The target is UPF0235 protein D3876_05200 from Sphingomonas.

Target sequence: MAVWRADAKGITVSVRVTPRASRDAVLEPKGGWLPVRLRAPPVEGAANGALVRFLASALDLPRRDVMIRSGEAARLKHVRLEGDPERLAEALERLYRASP

Starting nanobody, numbered sequentially along its chain: QVQLQESGGGLVQPGGSLRLSCAASGRTIGRYSMSWFRQAPGKEREFVAVALPGGGSTFYADSVQGRFTVSRDDAKNTVYLQMNSLKPEDTAVYYCAILEMRGLSILNRYWGQGTQVTVSS

Predicted structure:
């Protein structure tokens, strides 16, 4: 049930964004997607910027290593994370296992 | 000090299967990610699979997804790699590794000695 694919240089994650949430959070994967809640309003571009900033900070990556590959205008997005895939997998699982 | 010893490698025909084992000593593996990497001649060592601790998820490189299964038996301090539908491209030395994190940073990665897998007709 991988919501992401790994290669030597990183992972690509299938993300479902919910804006206007009470807090920024990554939730447990469902239906092949990783739910991500963002405080950001559903203003064009604002949700994408918030997604990149949140994931970069939460996974300890430079912002340039977090890229939306597809779905920029949609709630369903494919996000590329550059880095050690083992570290990223562990960091990401810690993040959603810590969310209520 | 942790020591990792891989076993189960060998020569197998394309389409065949092998099960690799990695026995750890000097440290219990229950709190650590356990992973497999491989290195073919003339290539860099590459990630294959990881089993996260605490009943966590398993993750795979795209090249082995659906064919390989990583598992762990924390009570036996051992991690496994079941390799099915083997291809000549899977020929490599396979290494077991244990990942030690501090926060979100890699603190150390410790490697086993490696076991050779050769897939040849």
């Amino acid at each position: 049930m991988a919501v992401w694919r790994a290669d030597a240089k990183g992972i690509t994650v299938s993300v479902r964004v919910t804006p206007r949430a009470s807090r920024d959070a990554v939730l447990e994967p469902k239906g092949g997607w990783l739910p991500v809640r963002l405080r950001a309003p559903p203003v064009e571009g604002a949700a994408n910027g918030a997604l990149v900033r949140f994931l970069a900070s939460a996974l300890d990556l430079p912002r340039r290593d977090v890229m939306i590959r597809s779905g920029e205008a949609a709630r369903l997005k494919h996000v590329r994370l550059e880095g050690d895939p083992e570290r990223l997998a562990e960091a990401l699982e810690r993040l959603y296992r810590a969310s209520p | 000090q942790v020591q990792l010893q891989e076993s189960g490698g060998g020569l197998v025909q394309p389409g065949g299967s092998l099960r690799l084992s990695c026995a750890a000593s000097g440290r219990t593996i229950g709190r650590y990610s356990m992973s497999w990497f491989r290195q073919a001649p003339g290539k860099e060592r590459e990630f294959v699979a990881v089993a996260l601790p605490g009943g966590g998820s398993t993750f795979y490189a795209d090249s082995v997804q659906g064919r390989f299964t990583v598992s762990r038996d924390d009570a036996k301090n051992t991690v496994y790699l079941q390799m099915n539908s083997l291809k000549p491209e899977d020929t490599a030395v396979y290494y077991c590794a244990i990942l030690e994190m501090r926060g979100l940073s890699i603190l150390n990665r410790y490697w086993g000695q490696g076991t050779q897998v050769t897939v040849s007709s």

All structures and binding effects here are computed, and only experiments could confirm them.

The first variant combines p.Leu99Thr and p.Leu104Thr in the binder's CDR3. Leu99 rests against target Glu86, and Leu104 against target Leu59, Asp60 and Ala91. Our model suggests that the pair greatly hinders recognition, so the starting nanobody remains the working design. Thr99 gains a hydrogen bond to Glu86, while Thr104 loses Leu59 and Asp60. Lost nonpolar contact may outweigh the new bond, though neither mutation can be blamed alone.

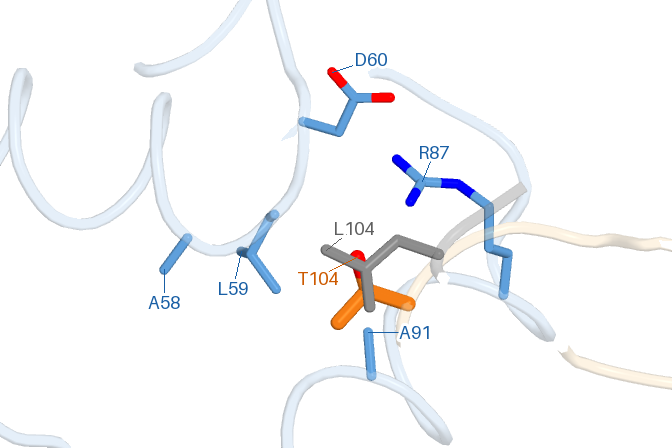
Mutation p.Leu104Thr, with the old side chain gray, the new one orange, and target residues including Leu59, Asp60 and Ala91 blue. These views use one predicted model apiece and draw its polar contacts as dashes; the text follows the consensus of the predictions, so the two can differ.

In CDR2, p.Phe59Gly removes a ring that lies against target Trp4 and Ala89. Predicted affinity rises, and the mutation enters the working design. Gly59 only grazes Trp4, and binder Asp62 loses its backbone hydrogen bond to target Ala6. These losses do not explain the gain; perhaps glycine lets the binder settle more comfortably.

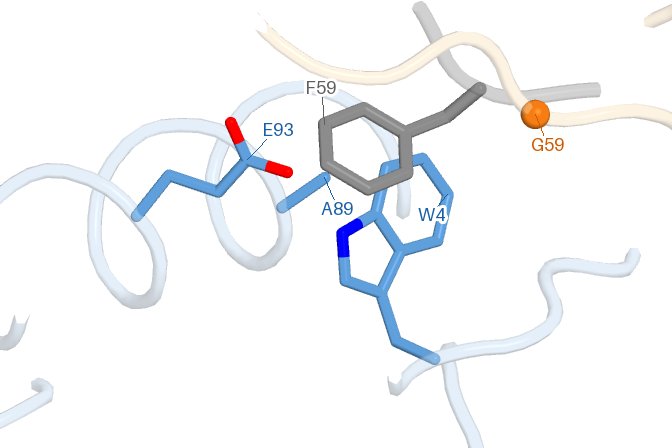
Mutation p.Phe59Gly beside target Trp4, Ala89 and Glu93.

Also in CDR2, p.Leu52Glu replaces a leucine touching target Glu90 and Glu93. The variant is modelled as a severely compromised binder and is dropped. No reliable pose emerges, but repulsion between the new carboxylate and those two glutamates is a plausible cause.

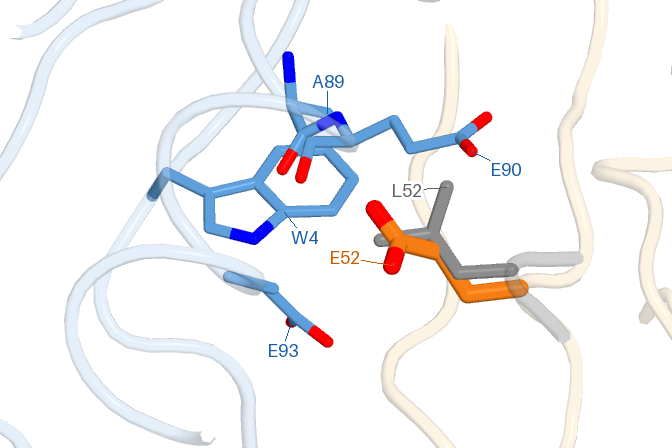
Mutation p.Leu52Glu laid onto the earlier pose, near target Glu90 and Glu93.

The next variant pairs p.Pro53Ser in CDR2 with p.Leu104Val. The Pro53 backbone hydrogen-bonds to target Arg97, while Leu104 touches target Leu59, Asp60 and Ala91. Our model suggests that the pair enhances recognition, and both mutations are kept. Ser53 bonds to target Glu90 and Arg97 through backbone and side chain, and Val104 retains Ala91 and a backbone bond to target Arg87. Serine supplies hydrogen-bond donors that proline lacks, which may help, although its contribution is not isolated.

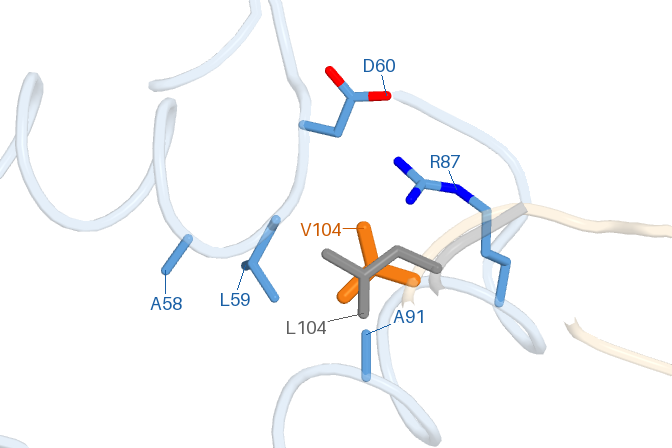
Mutation p.Leu104Val among target Leu59, Asp60, Arg87 and Ala91.

Mutation p.Leu99Ala shortens the side chain lying against target Glu86. Computed affinity falls, so leucine stays. Alanine hardly reaches Glu86, and binder Ile106 loses contact with target Asp84. Leucine probably fills space that a methyl group leaves empty: even a glutamate has methylene groups to pack against.

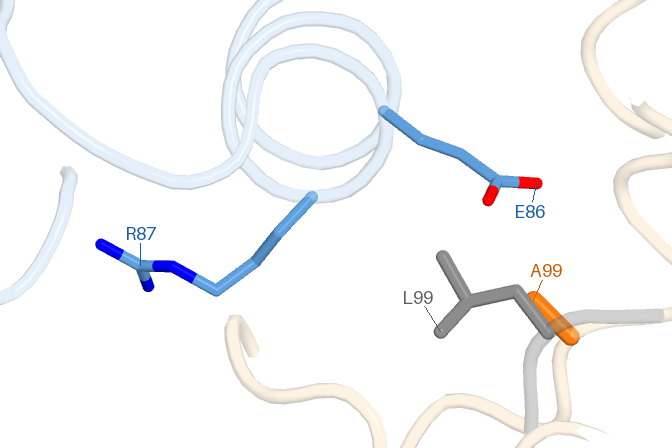
Mutation p.Leu99Ala beside target Glu86 and Arg87.

Mutations p.Leu52Ala and p.Ile106Val trim two side chains together. Leu52 now touches target Trp4, Ala89, Glu90 and Glu93, while Ile106 in CDR3 touches target Asp84 and Arg87. The variant is predicted to be a weaker binder and is set aside. Ala52 keeps only Glu93, and Val106 only Arg87, so reduced packing at either site could be responsible.

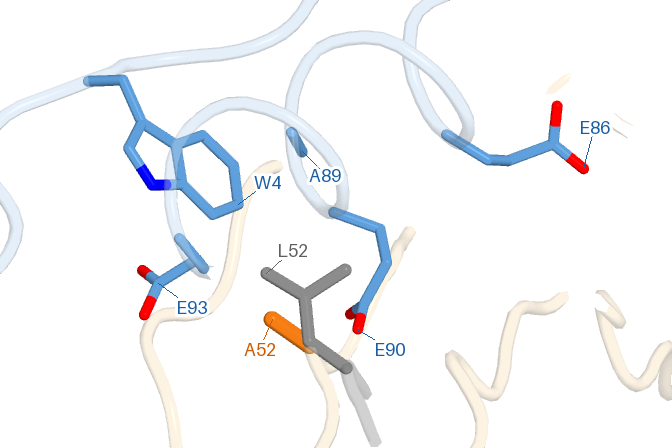
Mutation p.Leu52Ala near target Trp4, Ala89, Glu90 and Glu93.

With p.Leu52Asn, a neutral amide replaces the leucine beside target Trp4, Ala89, Glu90 and Glu93. Our model suggests that this strongly hinders recognition, and the working design is unchanged. The variant cannot be placed with confidence. Because asparagine is uncharged, the cost of burying a polar group may be a problem it shares with glutamate here.

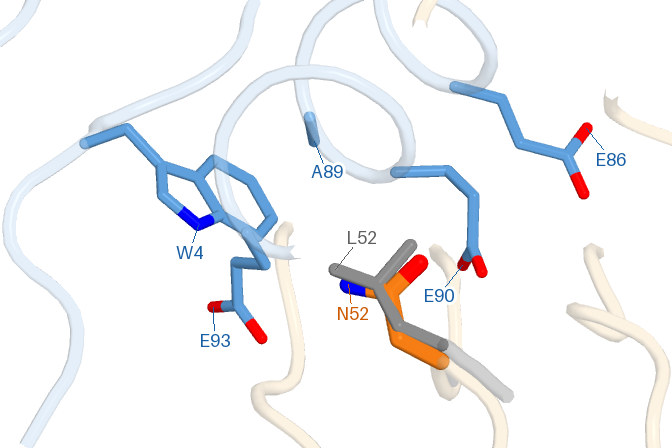
Mutation p.Leu52Asn laid onto the earlier pose, near target Trp4, Ala89 and Glu90.

Mutation p.Leu52Met offers leucine's same four target neighbours a flexible, nonpolar chain. Predicted affinity falls, and methionine is not adopted. Met52 keeps three of them but loses Glu90, while binder Ser33 switches its hydrogen bond from target Glu86 to Glu90. Hydrophobicity alone seems insufficient, and shape probably matters too.

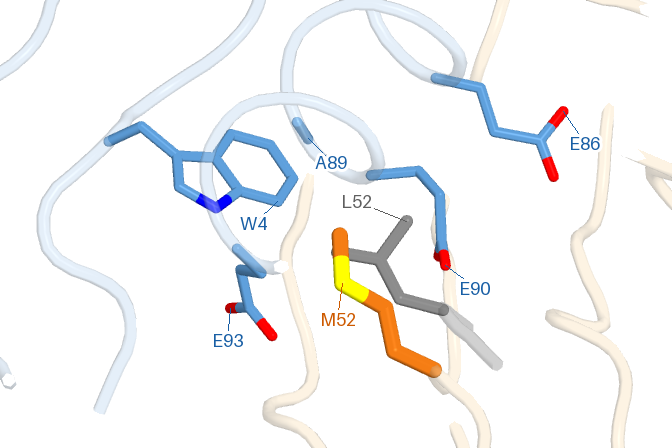
Mutation p.Leu52Met among target Trp4, Glu86, Ala89, Glu90 and Glu93.

Back in CDR3, p.Leu99Ile and p.Val104Pro change residues touching target Glu86 and Ala91, respectively. The variant is modelled as roughly equivalent to the working design, which stays. Ile99 still meets Glu86, and Pro104 trades Ala91 for target Leu59 and Asp60 while keeping the backbone bond to target Arg87. Binder Ser105 gains a hydrogen bond to Asp60, but binder Ile106 loses target Asp84. The gains and losses may cancel.

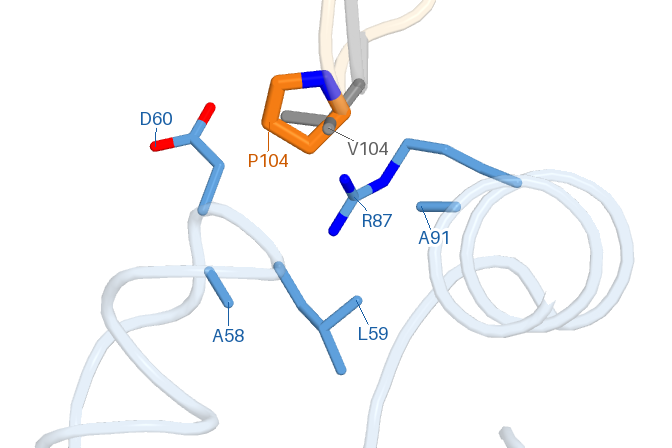
Mutation p.Val104Pro beside target Leu59, Asp60, Arg87 and Ala91.

Another variant joins p.Ser35Gly in CDR1 with p.Gly59Leu. Ser35 hydrogen-bonds to target Glu86, and Gly59 just brushes target Trp4. Our model suggests that recognition suffers greatly, so neither is kept. Without a dependable pose, the cause remains open: it could be the missing hydroxyl, the restored bulk at position 59, or both.

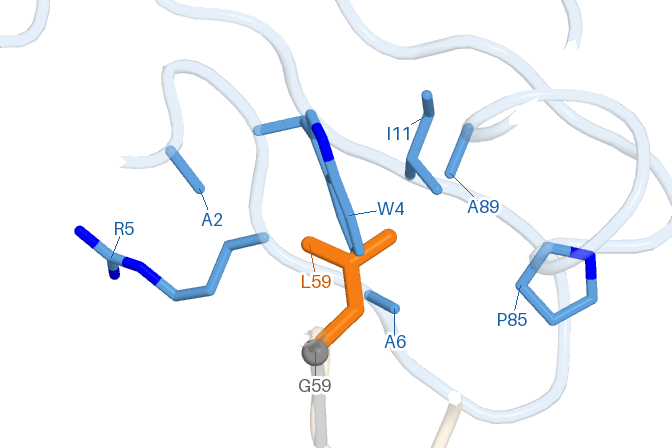
Mutation p.Gly59Leu laid onto the earlier pose, near target Trp4, Ala6 and Ala89.

Mutation p.Leu52Gly removes the side chain that contacts target Trp4, Ala89, Glu90 and Glu93. Computed affinity rises, and Gly52 joins the working design. Glycine makes only faint contact with Trp4 and Glu93, but binder Ser33 leaves target Glu86 to bond with Glu90 through both backbone and side chain, and binder Ser35 settles against Glu86. Having no side chain may allow a fit or backbone shape unavailable to the other residues tried here, including alanine.

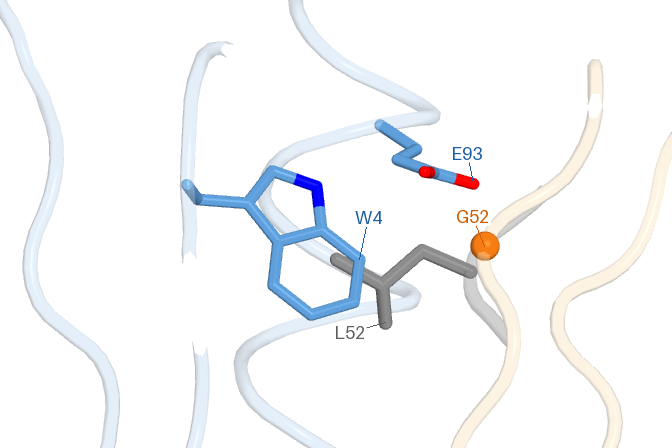
Mutation p.Leu52Gly near target Trp4 and Glu93, with the old binder laid onto the new pose.

With p.Leu99Phe, an aromatic ring replaces the leucine against target Glu86. The variant is predicted to be a much poorer binder and is discarded. Its pose is uncertain, but the rigid ring may be too large. Taken with the alanine, threonine and isoleucine variants, this suggests a preference for a nonpolar chain of about leucine's size.

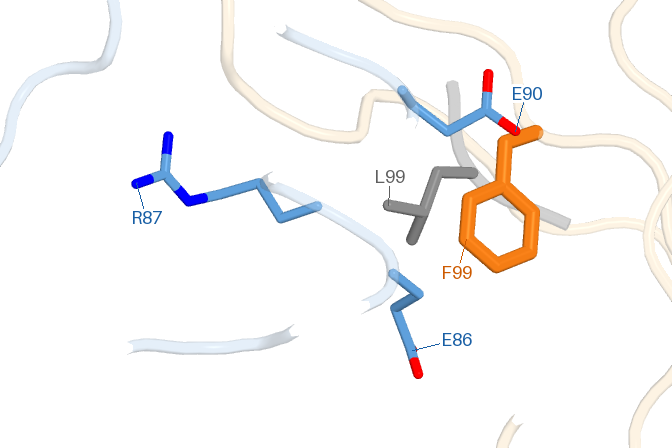
Mutation p.Leu99Phe near target Glu86, Arg87 and Glu90.

In CDR3, p.Gly103Asp adds a carboxylate where glycine lightly touches target Arg94. Our model suggests that it hinders recognition, so glycine remains. Asp103 forms no salt bridge with Arg94, while binder Val104 and Ile106 lose their packing against target Ala91 and Arg87, respectively. Aspartate may disturb the loop without gaining much from the nearby opposite charge.

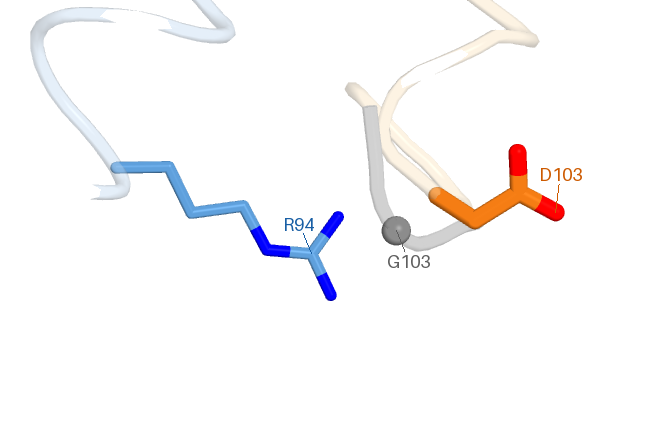
Mutation p.Gly103Asp beside target Arg94.

In CDR2, p.Ser57Met replaces a serine that now hydrogen-bonds to the backbone of target Val3 and Trp4 and rests against Trp4. Predicted affinity falls steeply, and serine is retained. Met57 touches target Val3 and Tyr96 in a shifted pose, and binder Ser33 loses its backbone bond to target Glu90. The new packing probably cannot replace the anchoring that the small hydroxyl provides.

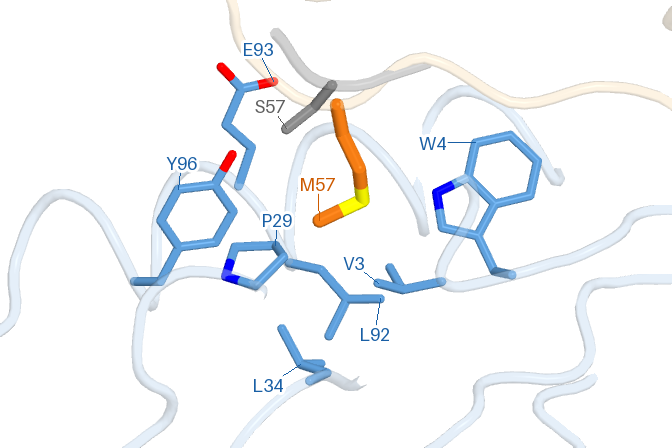
Mutation p.Ser57Met near target Val3, Trp4 and Tyr96, with the old binder laid onto the new pose.

Mutation p.Gly59Arg puts a long, charged chain where glycine skims target Trp4 and Ala6. The variant is modelled as a badly compromised binder and is not carried forward. Arg59 lies against Trp4, but the binder shifts, and its Ser33 loses both hydrogen bonds to target Glu90. Making room for arginine appears to cost contacts elsewhere.

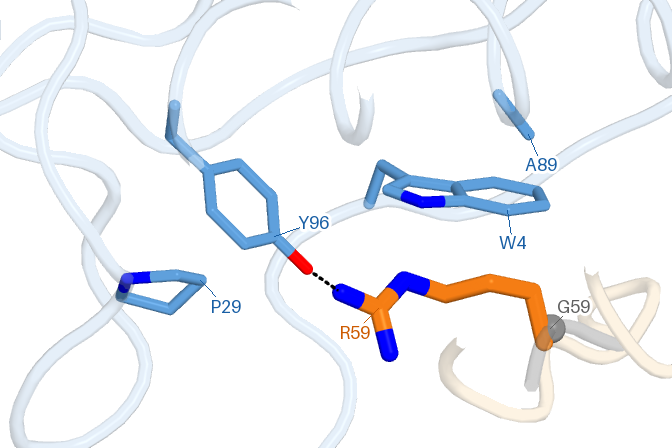
Mutation p.Gly59Arg near target Trp4, Ala89 and Tyr96, with the old binder laid onto the new pose.

Mutation p.Gly59Ser places a small polar side chain at the same light contact with target Trp4 and Ala6. Our model suggests that it severely hinders recognition, so Gly59 stays. There is no trustworthy pose to interpret. Since even serine is disfavored, the position may need glycine's minimal size or its backbone freedom.

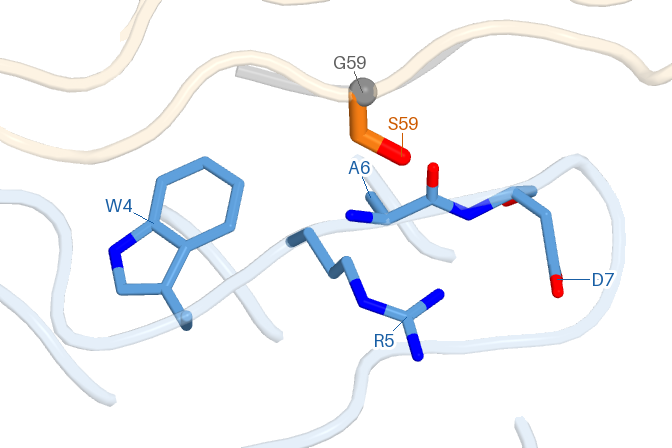
Mutation p.Gly59Ser laid onto the earlier pose, near target Trp4, Arg5, Ala6 and Asp7.

The best design overall carries p.Leu52Gly, p.Pro53Ser, p.Phe59Gly and p.Leu104Val. It is predicted to bind far better than the starting nanobody, with a confidently modelled interface.

Final sequence: QVQLQESGGGLVQPGGSLRLSCAASGRTIGRYSMSWFRQAPGKEREFVAVAGSGGGSTGYADSVQGRFTVSRDDAKNTVYLQMNSLKPEDTAVYYCAILEMRGVSILNRYWGQGTQVTVSS

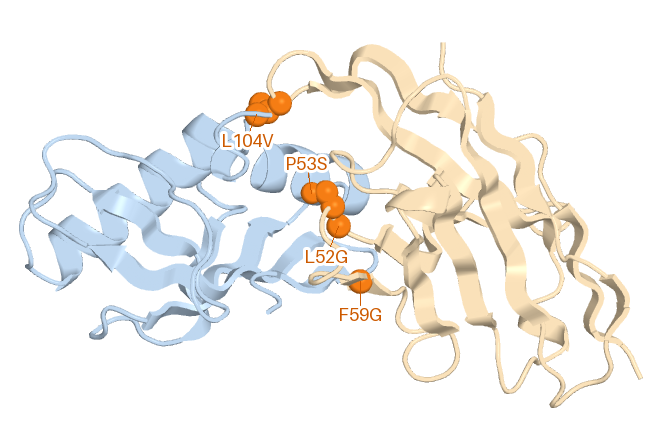
The whole final complex, with the target pale blue, the binder pale orange, and side chains that differ from the start as orange spheres.

Against this target, the predictions favor a binder with small residues in CDR1 and CDR2. Binder Ser33 and Ser35 hydrogen-bond to target Glu90 and Glu86, binder Ser53 to target Glu93 and Arg97, and binder Ser57 to the target backbone at Val3 and Trp4. Glycine is preferred at binder positions 52 and 59, perhaps because it permits a close approach, in which the backbones of binder Thr58 and Tyr60 pair with target Ala6.

In CDR3, the favored arrangement has a leucine-sized aliphatic chain at 99 against target Glu86, glycine at 103, and a backbone bond from 104 to target Arg87. Binder Met101 and Ile106 add packing, and binder Arg109 forms salt bridges with target Asp84 and Glu86, though no variant isolates these three. The predictions argue against glutamate, asparagine or methionine at 52, methionine at 57, a side chain at 59, alanine or phenylalanine at 99, and aspartate at 103.